Shaping a nanobody against a DksA C4-type domain-containing protein

A surface that mixes charged and nonpolar side chains poses two problems at once: a binder must cover the hydrocarbon while leaving each charge either paired or in water. The largely helical site on this DksA C4-type domain-containing protein from Bacillaceae was such a surface. All structures and binding outcomes described here were computed, and none was measured.

Target sequence: MTDQNDKLFCLLQSLKDELSAYETNNEMIQTLIKEELSDIDCALSKWEDGYFGTCEQTGETLPESWLYTIPTLKSTDEWFDLRNYVKVSIPFN

Starting nanobody: QVQLVESGGGMVQPGGSLRLSCAASGFTFSLYAMSWVRRAPGKGPEWVSSIGGDPDGTLYADSVKGRFTISRDNAKNTLYLQMNSLKPEDTALYYCAKGGILRRGILIDWGQGTQVTVSS

Folding the sequences together gives this model.
């Protein structure tokens, strides 16, 4: 049993706080933020249930290095299929 | 306050190499995944690469895979991008960004960028 990766829990909480506070008039970004917050809540729920860091398809443990890159990662297939992720820059200036 | 300061850009010929650096402060660097994003003239931002905190995982856009290497030194709060075999299409303003990749591709904190120009 892992020590629940306290660093990853802190990261998920920090990301949730940052995204919840972000304000934008761009409706596409608003939608992506809501979807990301939903994924974060899913990951936090897995933490509470003892499933954090397991592949949803196989039940096997996902590598910690992948989770430190994508803490909301759900499966091994997702790691190898980055083309399915939406890539959006947050405006600055 | 989060600060991200990129450096190491410049002009090089095709086939050349550059190493970009990003000095980070104002947050717990080792906790966060970090990304490089670039913006070519007249284009929107393009994700280049990301690296996880500790332990590391790396991801690369197909257009740079095999040519670019992302790395970090958590003791120095510094992110790096080694760019080899540079092509004219790599010409862009390169930004360091705090945050992982990106089920949805959202990066909030960005630096001011460092210019990379690849031309003969």
């Amino acid at each position: 049993m892992t020590d629940q990766n306290d660093k990853l829990f802190c990261l998920l909480q920090s990301l949730k706080d940052e995204l919840s506070a972000y304000e934008t008039n761009n409706e596409m970004i608003q939608t992506l933020i809501k979807e990301e917050l939903s994924d974060i809540d899913c990951a936090l729920s897995k933490w509470e249930d003892g499933y954090f860091g397991t592949c949803e398809q196989t039940g096997e443990t996902l590598p910690e290095s992948w989770l430190y890159t994508i803490p909301t990662l759900k499966s091994t297939d997702e790691w190898f299929d980055l083309r399915n992720y939406v890539k959006v820059s947050i405006p600055f200036n | 306050q989060v600060q991200l300061v990129e450096s190491g850009g410049g002009m090089v010929q095709p086939g050349g190499s550059l190493r970009l650096s990003c000095a980070a402060s104002g947050f717990t660097f080792s906790l966060y995944a970090m990304s490089w994003v670039r913006r070519a003239p007249g284009k929107g931002p393009e994700w280049v690469s990301s690296i996880g905190g500790d332990p590391d995982g790396t991801l690369y856009a197909d257009s740079v895979k095999g040519r670019f290497t992302i790395s970090r030194d958590n003791a120095k709060n510094t992110l790096y991008l080694q760019m080899n075999s540079l092509k004219p299409e790599d010409t862009a303003l390169y930004y360091c960004a705090k945050g992982g990749i990106l089920r949805r591709g959202i990066l909030i904190d960005w630096g001011q960028g460092t210019q990379v120009t690849v031309s003969s």

Residues are numbered sequentially along each chain, not by an antibody scheme, and belong to the binder unless assigned to the target. Each mutant was made from, and compared with, the best design so far, called the template.

The first mutant combined G53M in CDR2 with R104Y in CDR3. G53 had grazed target Y68, while R104 lay against target L32 and E36 and formed salt bridges with target E35 and D39. Introducing the pair lowered predicted affinity. No reliable pose emerged, so the cause remained open.

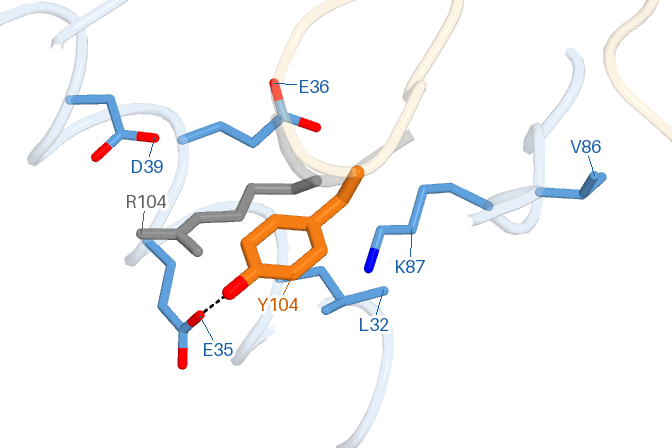
R104Y near target L32, E35, E36 and D39, with the old side chain gray, the new one orange and target residues blue. Only one of the repeated predictions is pictured each time, with dashes for its possible hydrogen bonds; only those that persist from model to model count as bonds in the text.

R104P changed the same arginine, alongside I108V, which shortened a CDR3 side chain resting on target L19 and Y22. The model estimated that binding diminished. The pose was uncertain, but proline may have constrained the loop, or valine covered less nonpolar surface.

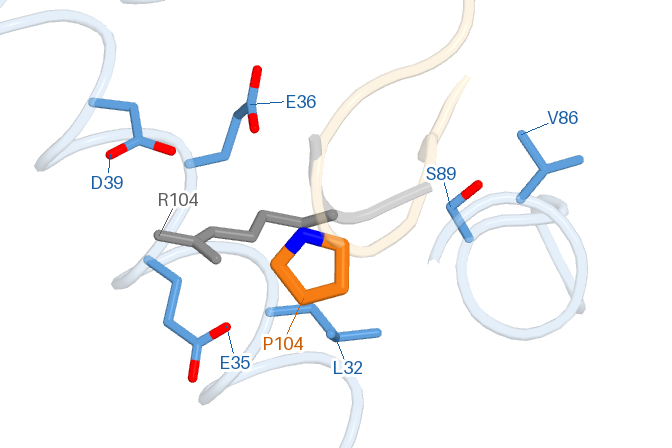
R104P beside target L32, E35, E36 and D39.

R103D and I106F both altered CDR3. R103 had paired with target D39 and E78, and I106 had nestled among target L32, I33, E36 and I90. The prediction was a probable impairment. No dependable contacts were available, although charge repulsion and crowding by the ring were both plausible.

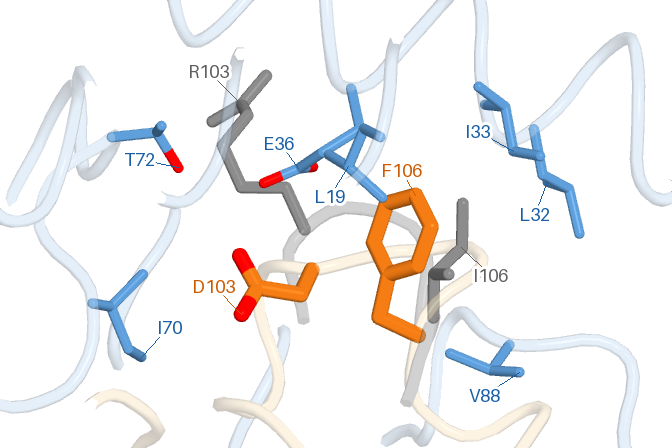
R103D and I106F with target L32, I33, E36 and T72.

I101W enlarged a CDR3 residue touching target I70, while R104G removed the arginine side chain from the target's acidic patch. Judged against the template, the computed effect was a reduction in binding. The mutant could not be placed with confidence; tryptophan may have been too bulky.

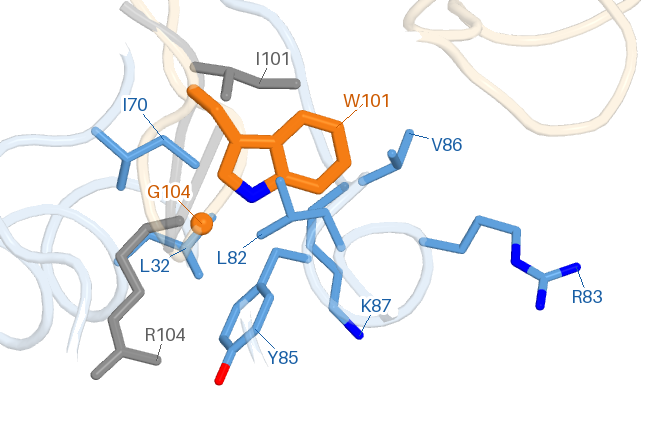
I101W and R104G among target L32, I70, L82 and V86.

L59Y and I108K replaced aliphatic residues, the former in CDR2 against target W79 and the latter against target L19 and Y22. The pair was predicted to impair binding. No clear pose resulted, but burying a lysine charge on a nonpolar patch would probably be costly.

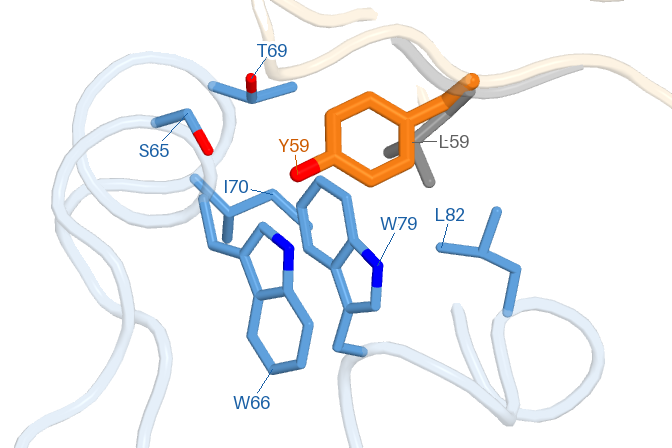
L59Y, laid onto the template's pose, near target T69, I70 and W79.

Y32F removed the hydroxyl from a CDR1 tyrosine hydrogen-bonded to target S14 and E18, and R104K exchanged the cation facing target E35 and D39. Introducing both lowered modelled affinity. The geometry was unresolved, though each substitution sacrificed hydrogen-bonding capacity, which may have mattered.

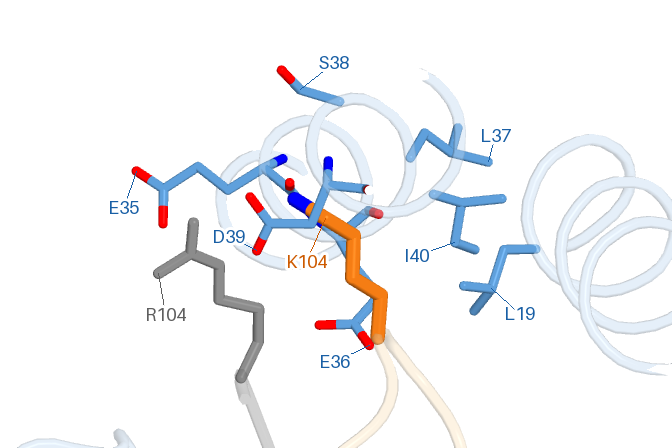
R104K, superimposed on the template's pose, beside target E35, E36 and D39.

G57I replaced a CDR2 glycine whose backbone hydrogen-bonded to target T69, and R103P removed the partner of target D39 and E78. The model estimated weaker binding. It offered no trustworthy pose, but either substitution could have restricted the shape of its loop.

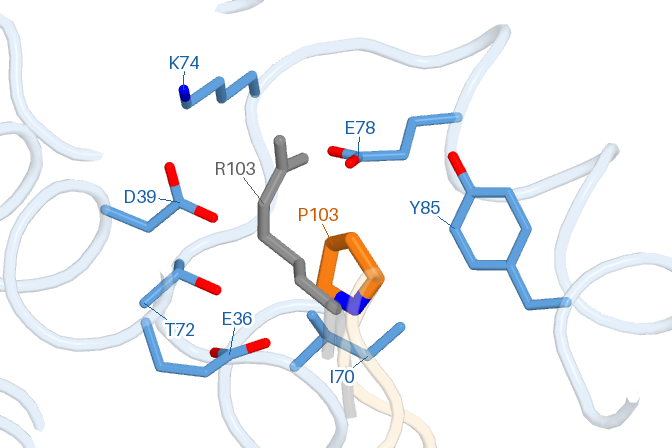
R103P near target D39, T72, K74 and E78.

G52S and P55I both lay in CDR2, where the G52 backbone bonded to target T69 and P55 rested on target Y68. The computed result was a probable impairment. Placement was again uncertain; the turn may have lacked room for larger residues.

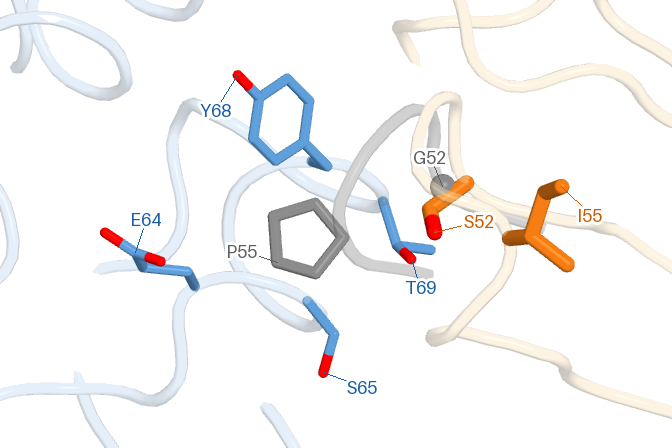
G52S and P55I with target E64, S65, Y68 and T69.

D56G removed a CDR2 carboxylate that skimmed target S65, and R104G again deleted the side chain pairing with target E35 and D39. Against the template, the predicted effect was about neutral, and neither was kept. Both glycines made only glancing contacts. G57 gained a backbone hydrogen bond to target S65, while D54 lost its bonds to target K7 and Y68. The R104 salt bridges thus appeared dispensable here, although a gain in CDR2 could have masked their loss.

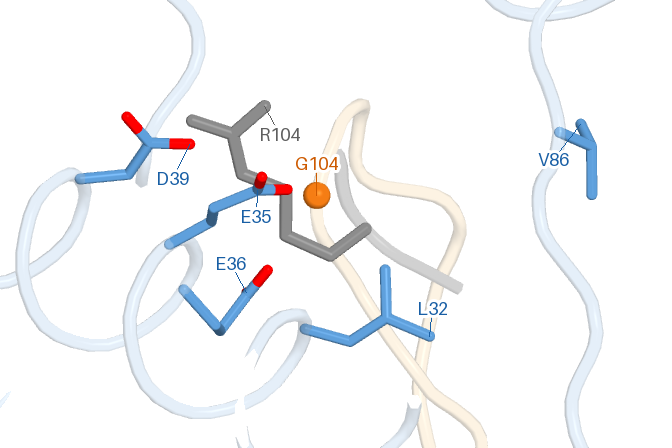
R104G beside target L32, E35, E36 and D39.

A33F enlarged a CDR1 residue just reaching target Y68 and T69. In CDR2, D54L replaced an aspartate with a salt bridge to target K7 and a backbone hydrogen bond to target Y68. The pair hardly moved predicted binding, and the template stayed. F33 packed against target T69 and L54 against target E64 and Y68, but L31, Y32 and P55 each lost a contact. Gains and losses may have cancelled.

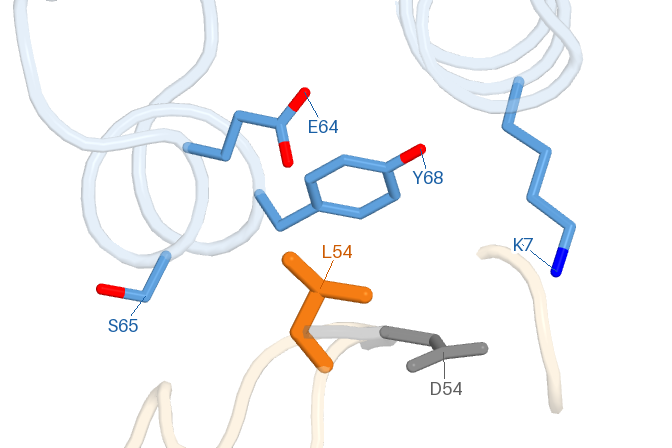
D54L with target K7, E64, S65 and Y68.

G57S added a small side chain to the glycine bonded to target T69, while R103W replaced the cation near target D39 and E78. Introducing them lowered expected affinity. No convincing pose was found. As with G57I and R103P, loss of either the glycine or the charge could have been responsible.

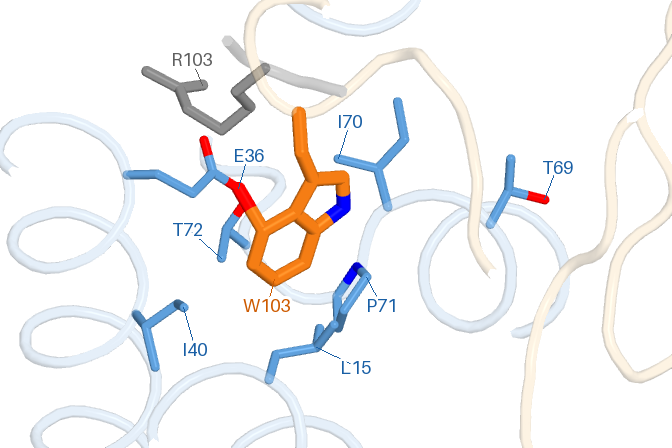
R103W among target E36, I40, I70 and T72.

P55G removed the proline lying on target Y68, and D56Q replaced the aspartate skimming target S65. The model estimated that the pair greatly boosted binding, and this mutant became the template. G55 made no steady contact, Q56 packed against target S65, and D54 traded its bonds to target K7 and Y68 for packing on that tyrosine. A more flexible turn and a longer, neutral side chain may have let CDR2 settle better, but their contributions could not be separated.

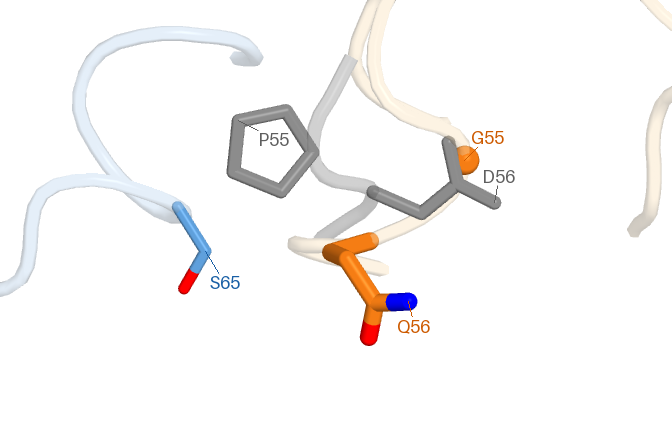
P55G and D56Q near target S65, with the old binder laid onto the new pose.

S30T altered a CDR1 residue with no lasting target contact, and G53R replaced the glycine grazing target Y68. The prediction was a severe impairment, with no reliable pose. Together with the earlier G53M mutant, this suggested little room at position 53, though neither substitution was tested alone.

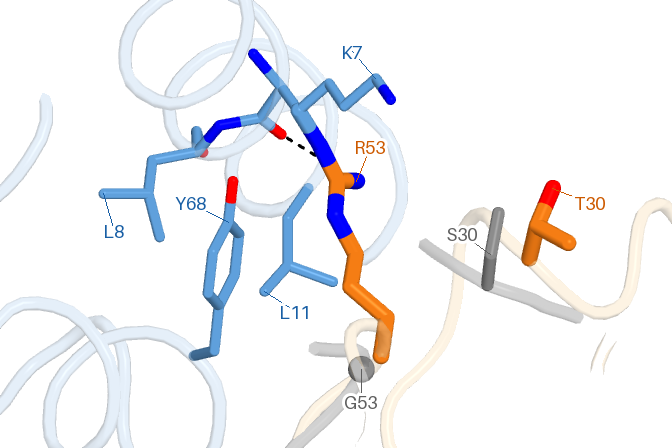
G53R and S30T with target K7, L8, L11 and Y68.

T58R changed a CDR2 threonine lightly touching target W79, and K98Y replaced the CDR3 lysine paired with target E18. Relative to the template, the computed effect was a large reduction in binding. The new contacts were uncertain; loss of the salt bridge was one reasonable explanation.

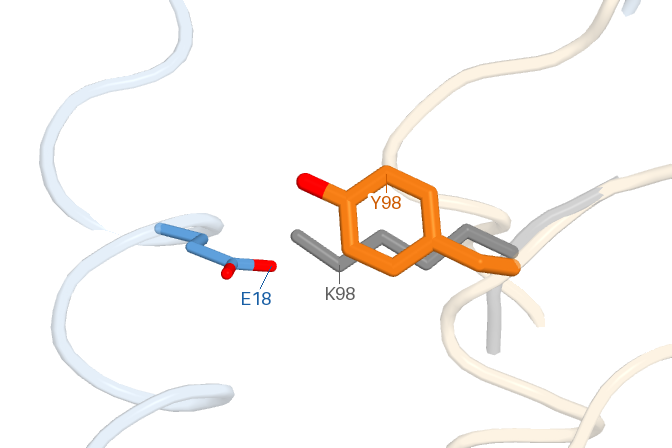
K98Y, laid onto the template's pose, beside target E18.

S30D and L102D placed carboxylates at CDR1 and CDR3 positions that had lacked steady target contacts. The pair was predicted to improve binding, and both were carried forward. D30 formed a salt bridge and a backbone hydrogen bond with target K7, whereas D102 sat near the like charge of target E36. R104 gained a salt bridge to target E36, and R103 lost its bridge to target D39. Pairing the target lysine seemed the likelier benefit, although no mutant isolated it.

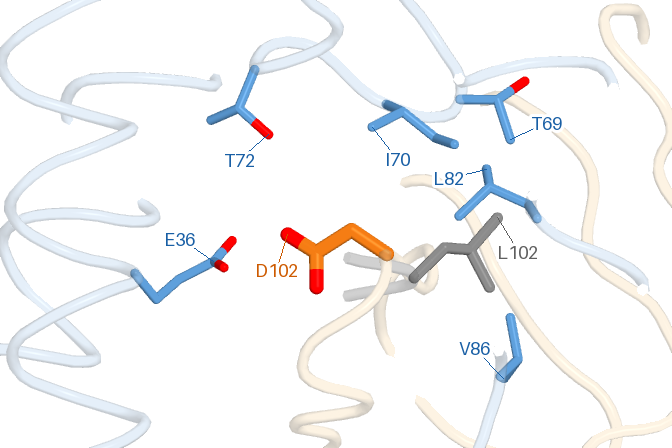
L102D near target E36, I70, T72 and V86.

L31I reshaped a CDR1 leucine packed against target K7, C10 and L11, and G105I replaced a CDR3 glycine bonded backbone to backbone with target S89. Introducing them sharply lowered predicted affinity. I31 only brushed target L11, I105 only brushed target K87, and R104 lost its packing on target E36. Branching close to the backbone probably spoiled the fit at one or both positions.

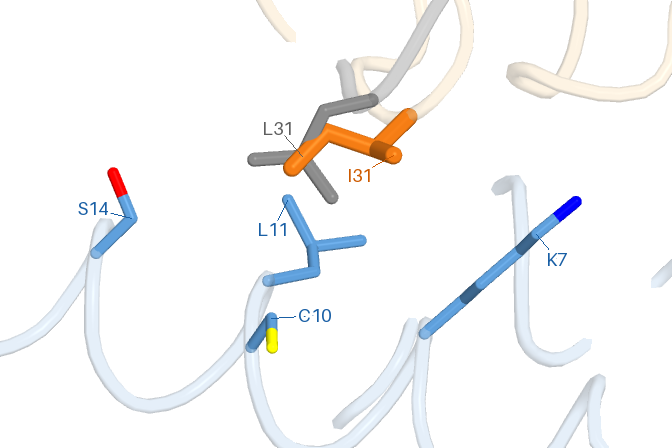
L31I with target K7, C10, L11 and S14.

The best design therefore carried S30D, P55G, D56Q and L102D. It was predicted to bind far better than the starting nanobody, with moderate confidence in the modelled interface.

Final nanobody: QVQLVESGGGMVQPGGSLRLSCAASGFTFDLYAMSWVRRAPGKGPEWVSSIGGDGQGTLYADSVKGRFTISRDNAKNTLYLQMNSLKPEDTALYYCAKGGIDRRGILIDWGQGTQVTVSS

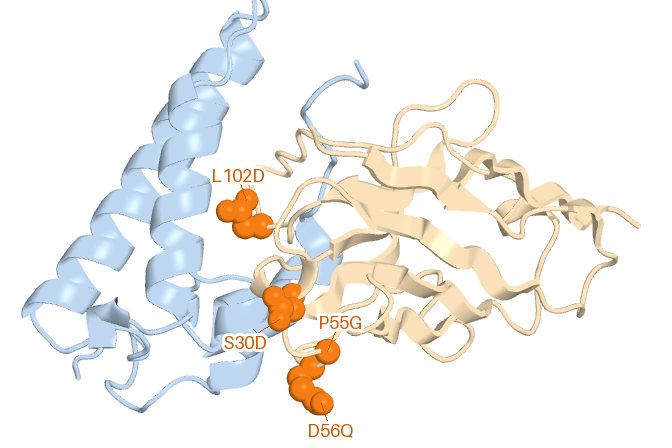
The final complex, with the target pale blue, the binder pale orange and the side chains that differ from the start as orange spheres.

Overall, the predictions favored matching each patch of this target separately. Nonpolar contacts came from aliphatic side chains: L31 on target L11, I106 on target L32 and I33, I108 on target L19 and Y22, and L59 on target W79. Framework residues V37, P45, W47 and W110 covered target V86 and V88. The favored polar arrangement put an acid at position 30 opposite target K7, Y32 and K98 opposite target E18, and arginine at 104 opposite target E35, E36 and D39, although one mutant tolerated glycine there. In CDR2, the predictions preferred glycine at 55 together with glutamine at 56.

They disfavored mutants that added side chains at G52, G53, G57 or G105, replaced R103 or K98, or reshaped the aliphatic residues at 31, 101, 106 and 108. Because substitutions came in pairs, each positional preference remained an inference, but the favored pattern was close nonpolar packing, paired charges and glycine wherever the binder's backbone approached the target.